# Fitting a minibinder to a charged, loop-rich surface

The site on this bacterial 3D domain-containing protein poses a chemical problem. It is crowded with arginine and lysine, many of them on loops, and a binder that covers these positive charges must make up for the water it displaces. The starting point is a 74-residue minibinder with two helices.

Target sequence: MSDPAIRSYGRWWRYLGMAAVALCLMSACAHYEKREMVVTAYSDDPISTNWRRGKILFWRAYVASGPNKGKRKRVGITSSGTRARRGTVAADTKYYPYGTVMIIPGYGTGVVEDIGSAIKGPNRLDVFFGTRKRALKWGRQRLRVKIKR

Starting binder: SEERKEIIEELEEILDEIKDAIIDYLEDKYDEKVENTDDEEELKRLNKTLHKYEDVVYDIFDALFDILDELKAQ

Computed backbone of the complex, before any changes:
Amino acid sequence: MSDPAIRSYGRWWRYLGMAAVALCLMSACAHYEKREMVVTAYSDDPISTNWRRGKILFWRAYVASGPNKGKRKRVGITSSGTRARRGTVAADTKYYPYGTVMIIPGYGTGVVEDIGSAIKGPNRLDVFFGTRKRALKWGRQRLRVKIKR
Amino acid sequence: SEERKEIIEELEEILDEIKDAIIDYLEDKYDEKVENTDDEEELKRLNKTLHKYEDVVYDIFDALFDILDELKAQ
Repeated sequence: MSDPAIRSYGRWWRYLGMAAVALCLMSACAHYEKREMVVTAYSDDPISTNWRRGKILFWRAYVASGPNKGKRKRVGITSSGTRARRGTVAADTKYYPYGTVMIIPGYGTGVVEDIGSAIKGPNRLDVFFGTRKRALKWGRQRLRVKIKR
Repeated sequence: SEERKEIIEELEEILDEIKDAIIDYLEDKYDEKVENTDDEEELKRLNKTLHKYEDVVYDIFDALFDILDELKAQ
């Protein structure tokens, strides 16, 4: 007489093990939140007279403190004190603290390093481009952004 | 003098256009690579490589603009 109940119990343990692995894999995949966001772009233009309309101020003042004290500030210093470059993201730091990593379709890797008066709420970003031409070409897009938590 | 300042301002515009052309080239090549991968570690590596080149460009042009700023102040 075969004992199908014993073979059935053995299969249940294998299913429990597979379910545990699947749960672990799903937990690992949940490191990134996906969220639909409105993403605009900015750059700096050290010679243009309309530079002051962007989110990054062109700095010609001297640095008041820190290791660079007494040096002229360079164009594109963010609100967090970093140099703005491709990958700098302006966001509402109430929702996305400085250092938050994002993957933005068509833009690549982004890190929150900046803020802006118009960049408020959990669904609004402004991304930096090294040239004004590229920022204008980006425009205003609604994108599914991956946010590392 | 006013003539000297105008010449320096023209040089600044030329240098800014050259800088923009170099940055535009670098970011265009980066955009091509970003479009061909969804791998997060590769995207991070590509961005880090881009930053190495962009930092050199920014450092060079910042130094050139500093020289021109000093010449304008004379």

Nothing here is measured: all structures and binding outcomes are computational predictions. Each round is compared with the best design so far, and every replacement is in the binder.

## E9D

Binder Glu9, on the first helix, has no lasting contact with the target. What is the expected binding outcome of E9D?

Prediction: Binding is probably unchanged.

Asp9 lies against target Arg60 and forms a salt bridge with it. An exposed charge pair may gain little over the same charges in water. The starting design stays.

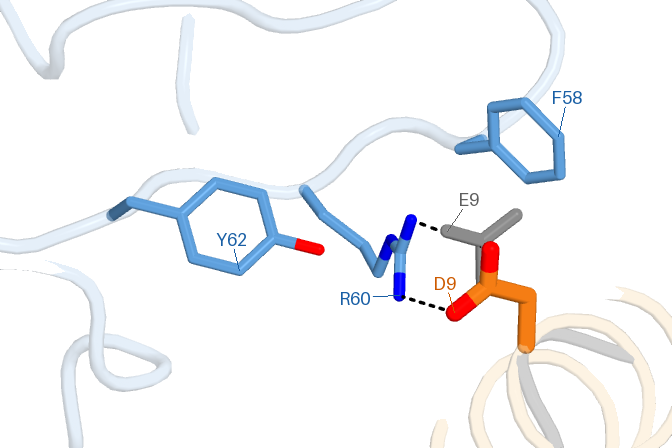
E9D near target Phe58, Arg60 and Tyr62, with the old binder laid onto the new pose and, as in all close-ups, the old side chain gray, the new one orange and target residues blue. Each close-up shows one of several predicted models, with close polar atoms joined by dashes; only those that persist from model to model count as bonds in the text.

## E12M and D62N

Binder Glu12 makes no consistent contact, while Asp62, on the second helix, touches target Arg74 and pairs with Arg83. What do E12M and D62N do to binding?

Prediction: They weaken it.

Neither new residue holds on to the target, although binder Asp55 gains a backbone hydrogen bond to Arg83. Losing the charge at 62 is a plausible cause, but the replacements are not tested separately. Both are dropped.

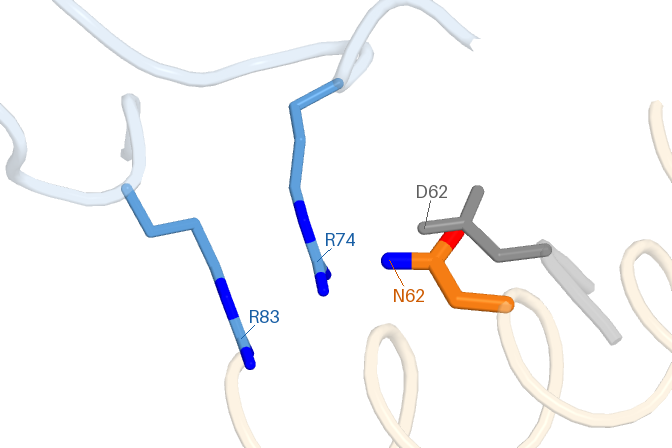
D62N beside target Arg74 and Arg83.

## E27M and D28A

Binder Glu27 forms salt bridges with target Arg86 and Arg134 and hydrogen-bonds to the Gly130 backbone. Asp28 only grazes Arg134. Where does the E27M, D28A variant stand against the best design so far?

Prediction: Far behind it.

No reliable bound arrangement emerges. Methionine cannot reproduce the charge pairing of Glu27, which may explain the result, though Asp28 loses its charge too. The pair is discarded.

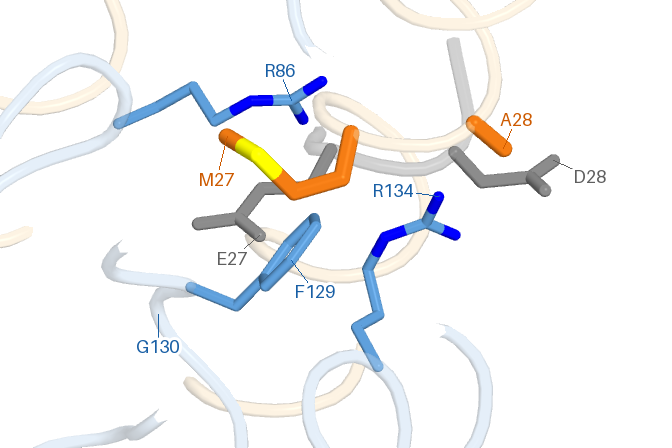
E27M and D28A with target Arg86, Phe129, Gly130 and Arg134.

## Y30H

Binder Tyr30, on the first helix, rests against target Arg86. Is Y30H likely to hurt the interaction?

Prediction: No, it probably stays the same.

His30 also rests on Arg86, so a smaller ring seems sufficient. Nearby contacts trade places: target Arg134 pairs with binder Asp28 instead of Glu27, and binder Asn47 shifts its hydrogen bond from the Arg86 backbone to that of Thr109. Tyr30 remains.

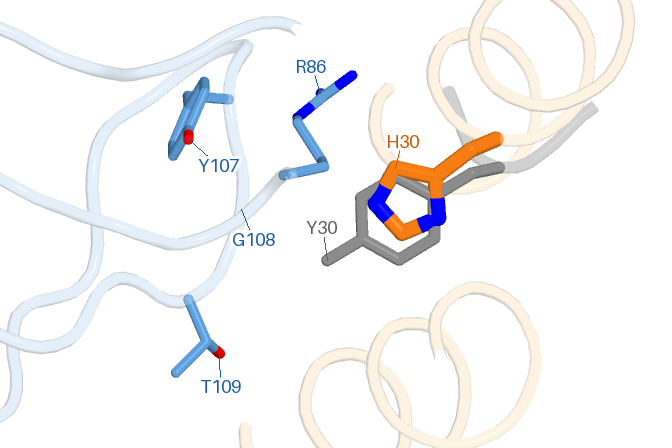
Y30H with target Arg86, Tyr107, Gly108 and Thr109.

## D66N

Binder Asp66, on the second helix, only brushes target Arg72. Does D66N weaken the interaction?

Prediction: No, it is essentially unaffected.

Asn66 has no persistent contact. The original charge is apparently too loosely engaged to be missed. The replacement is not kept.

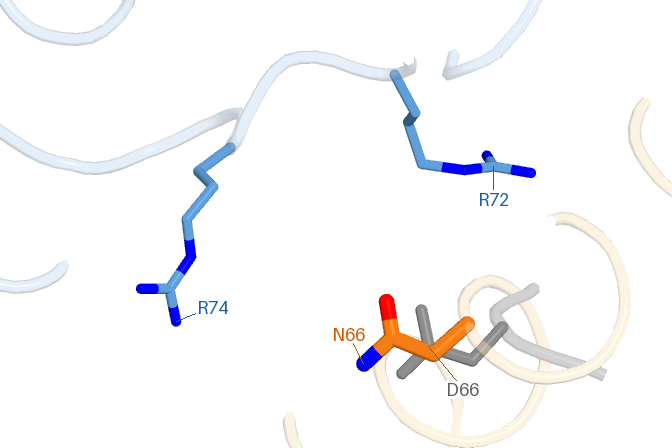
D66N near target Arg72 and Arg74.

## D24R

Binder Asp24, on the first helix, forms salt bridges with Lys133 and Arg134 on a target helix. What binding outcome is expected from D24R?

Prediction: Binding is probably much diminished.

The variant has no trustworthy placement on the target. A long, positive side chain facing lysine and arginine presumably turns attraction into repulsion. Asp24 stays.

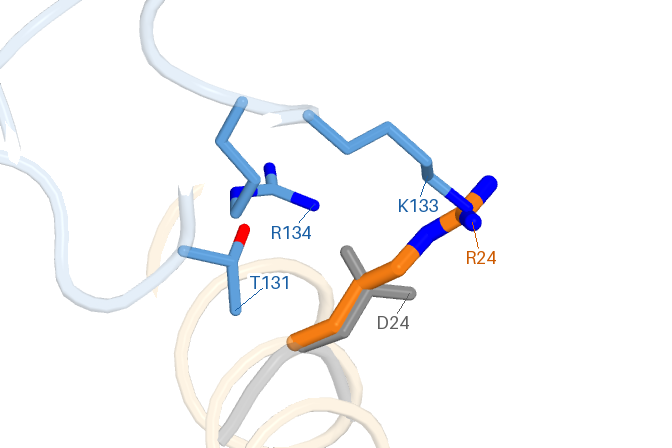
D24R with target Thr131, Lys133 and Arg134, the variant laid onto the earlier design's pose.

## D20E

Binder Asp20, a turn earlier on that helix, sits against target Thr131. What does D20E do to binding?

Prediction: Nothing notable; binding holds steady.

Glu20 keeps the Thr131 contact, suggesting room for the extra carbon. Elsewhere, binder Asp55 loses its salt bridge to target Arg83 without evident cost. The design is left as it is.

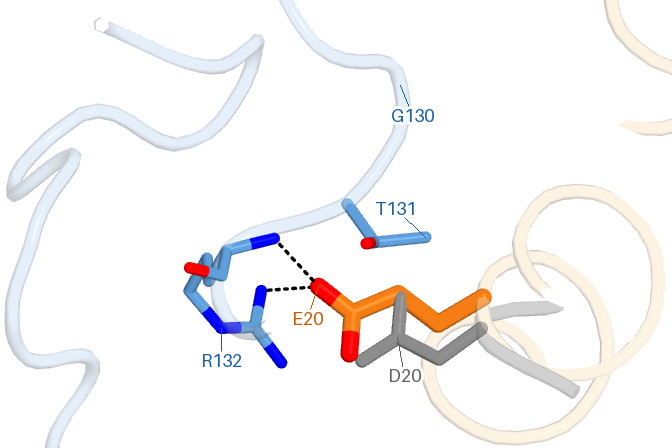
D20E with target Gly130, Thr131 and Arg132.

## H51Y

Binder His51, on the second helix, lies against target Arg85 and hydrogen-bonds to it and to the Arg86 backbone. Where does H51Y stand against the best design so far?

Prediction: Behind it.

Tyr51 still touches Arg85 but makes neither hydrogen bond. Binder Asn47 and Leu43 also lose contacts, and binder Lys44 comes close to the like-charged target Lys148. Histidine's compact ring probably places its nitrogens where tyrosine's hydroxyl cannot substitute. His51 is retained.

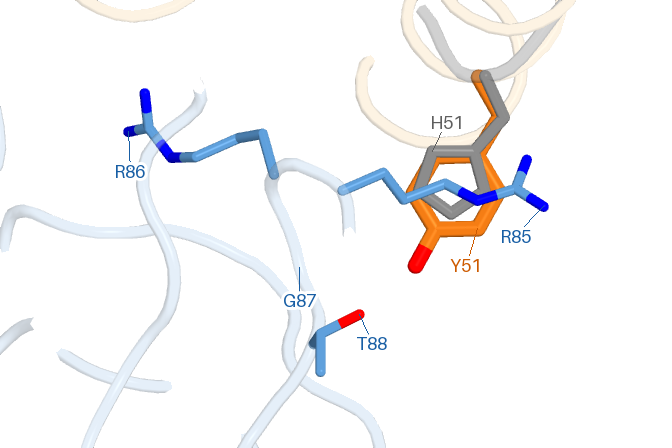
H51Y with target Arg85, Arg86, Gly87 and Thr88.

## D24E and D62L

Binder Asp24 pairs with target Lys133 and Arg134, while Asp62 touches Arg74 and pairs with Arg83. Are D24E and D62L likely to hurt the interaction?

Prediction: Yes, they likely do.

The binder shifts on the target. Glu24 pairs only with Lys133, and Leu62 gives up its arginine partners for a faint contact with target Phe58. New salt bridges from binder Asp28 and Glu40 apparently fail to compensate. Either replacement could be responsible, and neither is kept.

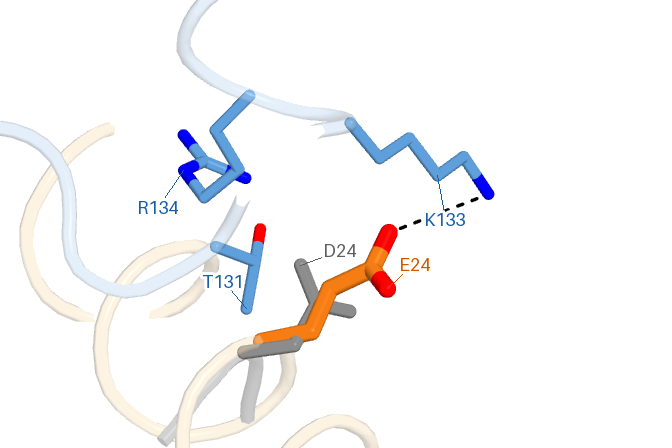
D24E with target Thr131, Lys133 and Arg134.

## E13D and Y30H

Binder Glu13 has no regular partner on the target, and Tyr30 leans on Arg86. Do E13D and Y30H weaken the interaction?

Prediction: No, it is essentially unaffected.

Asp13 skims target Ile56 and Leu57, seemingly too lightly to matter. His30 stays on Arg86, with much the same neighbouring rearrangement as for Y30H alone. Neither is carried forward.

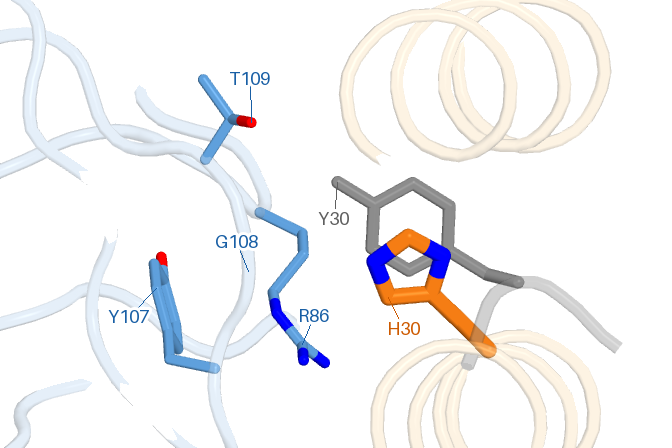
Y30H with target Arg86, Tyr107, Gly108 and Thr109.

## D24E

Binder Asp24 bridges target Lys133 and Arg134. What is the expected binding outcome of D24E alone?

Prediction: Binding is probably diminished.

Glu24 pairs with Arg134 and hydrogen-bonds to target Thr131, but lets go of Lys133. In both variants containing it, glutamate engages only one of the basic neighbours, suggesting that aspartate's shorter reach suits the spacing. Asp24 stays.

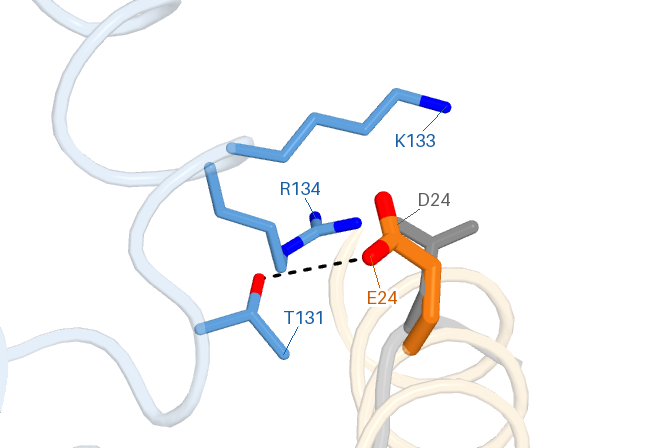
D24E with target Thr131, Lys133 and Arg134.

## N47L

Binder Asn47, on the second helix, hydrogen-bonds to the backbone of target Arg86. What does N47L do to binding?

Prediction: It strengthens binding.

Leu47 gives up that bond and nestles against target Arg86, Gly87 and Thr109. Burying a nonpolar side chain here probably repays more than a hydrogen bond that competes with water. This becomes the best design so far, and later rounds carry Leu47.

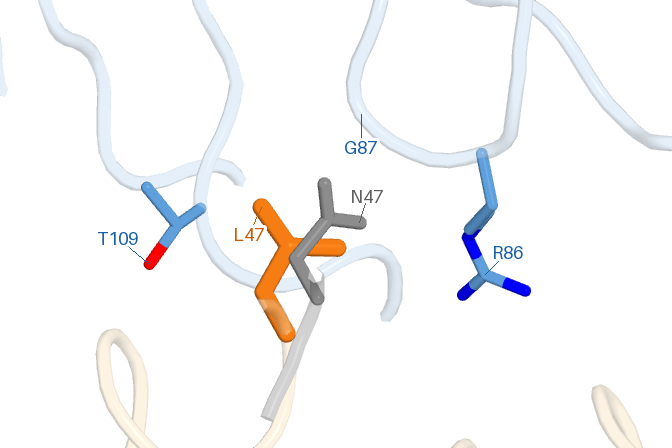
N47L with target Arg86, Gly87 and Thr109.

## E27D and Y58M

Binder Glu27 pairs with target Arg86 and Arg134 and reaches the Gly130 backbone. Tyr58, on the second helix, lies along target Arg83. Where does the E27D, Y58M variant stand against the best design so far?

Prediction: Behind it.

Asp27 keeps the salt bridges but misses Gly130, Met58 scarcely meets Arg83, and binder Asp24 loses target Lys133. The shorter acid, the missing aromatic face or both could be to blame. Both are dropped.

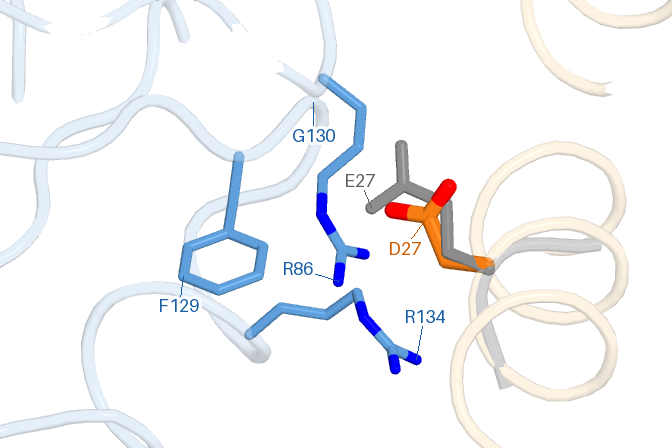
E27D with target Arg86, Phe129, Gly130 and Arg134.

## E27Q and L43V

Binder Glu27 engages target Arg86, Gly130 and Arg134, while Leu43, on the second helix, touches Ile103 on a target strand. Are E27Q and L43V likely to hurt the interaction?

Prediction: Yes, severely.

No dependable complex is found. Glutamine keeps glutamate's shape without its charge, so this result and the E27M variant together suggest that the charge matters. Neither isolates position 27, however, and the shorter Val43 may contribute. The pair is discarded.

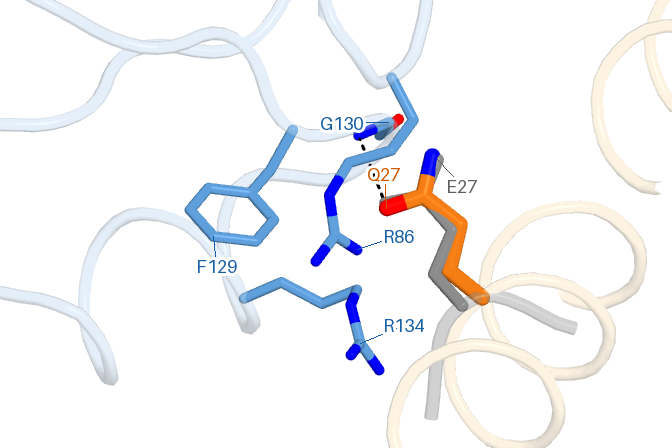
E27Q with target Arg86, Phe129, Gly130 and Arg134.

## E10A and Y30H

Binder Glu10, early in the first helix, has no stable contact, and Tyr30 rests on target Arg86. Do E10A and Y30H weaken the interaction?

Prediction: No, the interaction tightens.

Ala10 fits against target Ile56, while His30 keeps Arg86. Binder Glu6 gains a salt bridge to target Lys55 and Glu9 engages Tyr62, although Glu27 loses its salt bridge to Arg134. A small nonpolar residue may let this end of the helix settle against the target loop. Y30H made little difference earlier, which hints at Ala10, but neither is tested alone alongside Leu47. Both are carried forward.

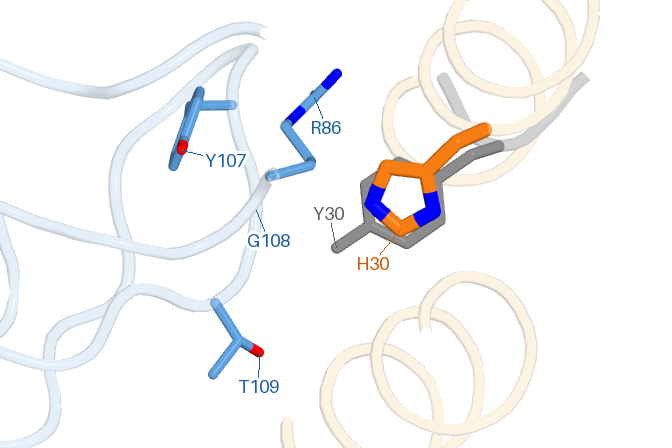
Y30H with target Arg86, Tyr107, Gly108 and Thr109.

## E6D

Binder Glu6 now forms a salt bridge with target Lys55. What is the expected binding outcome of E6D?

Prediction: Binding is probably unchanged.

Asp6 no longer holds the lysine, and binder Glu13 loses a hydrogen bond to target Tyr62. These outlying contacts apparently contribute little. Glu6 remains.

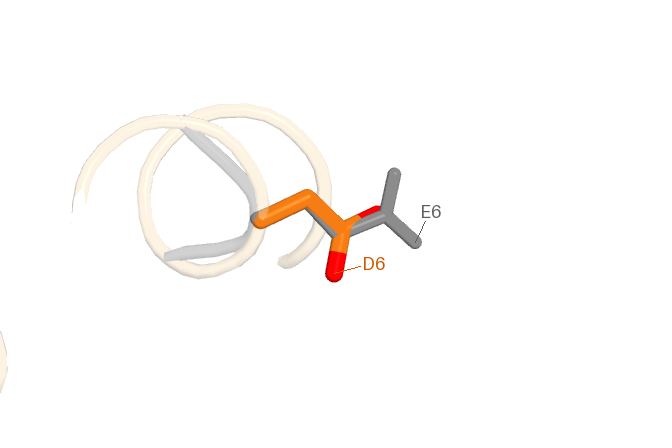
E6D with the old binder laid onto the new pose and no target residue close enough to draw.

## The resulting design

The best design overall carries E10A, Y30H and N47L. Its interface is modelled with confidence, and it is predicted to bind far better than the starting design.

Final binder: SEERKEIIEALEEILDEIKDAIIDYLEDKHDEKVENTDDEEELKRLLKTLHKYEDVVYDIFDALFDILDELKAQ

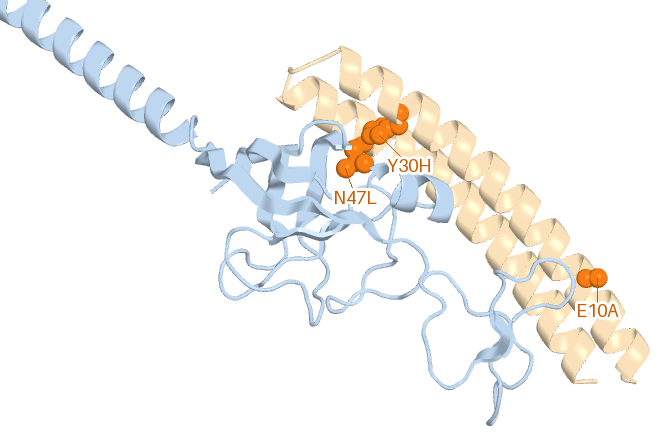
The whole final complex, with the target pale blue, the binder pale orange and side chains that differ from the start as orange spheres.

## What does this target want from a binder?

The predictions favor well-placed acids facing target Arg86, Lys133 and Arg134. Binder position 24 prefers short aspartate. Position 27 appears to want glutamate, which also reaches the Gly130 backbone, although it is only ever changed alongside another residue.

On the second helix, they favor leucine at 47 against target Arg86, Gly87 and Thr109, and hydrogen-bonding histidine at 51. With less certainty, they support keeping Leu43, Tyr58 and Asp62, and placing alanine at 10 beside target Ile56. Position 30 accepts tyrosine or histidine, while positions 6, 9, 13, 20 and 66 tolerate the conservative replacements tried.

The changes to avoid, on these predictions, are a positive or longer side chain at 24, tyrosine at 51, and probably any loss of charge at 27 or 62. An added salt bridge at the edge of the site does not by itself promise stronger predicted binding.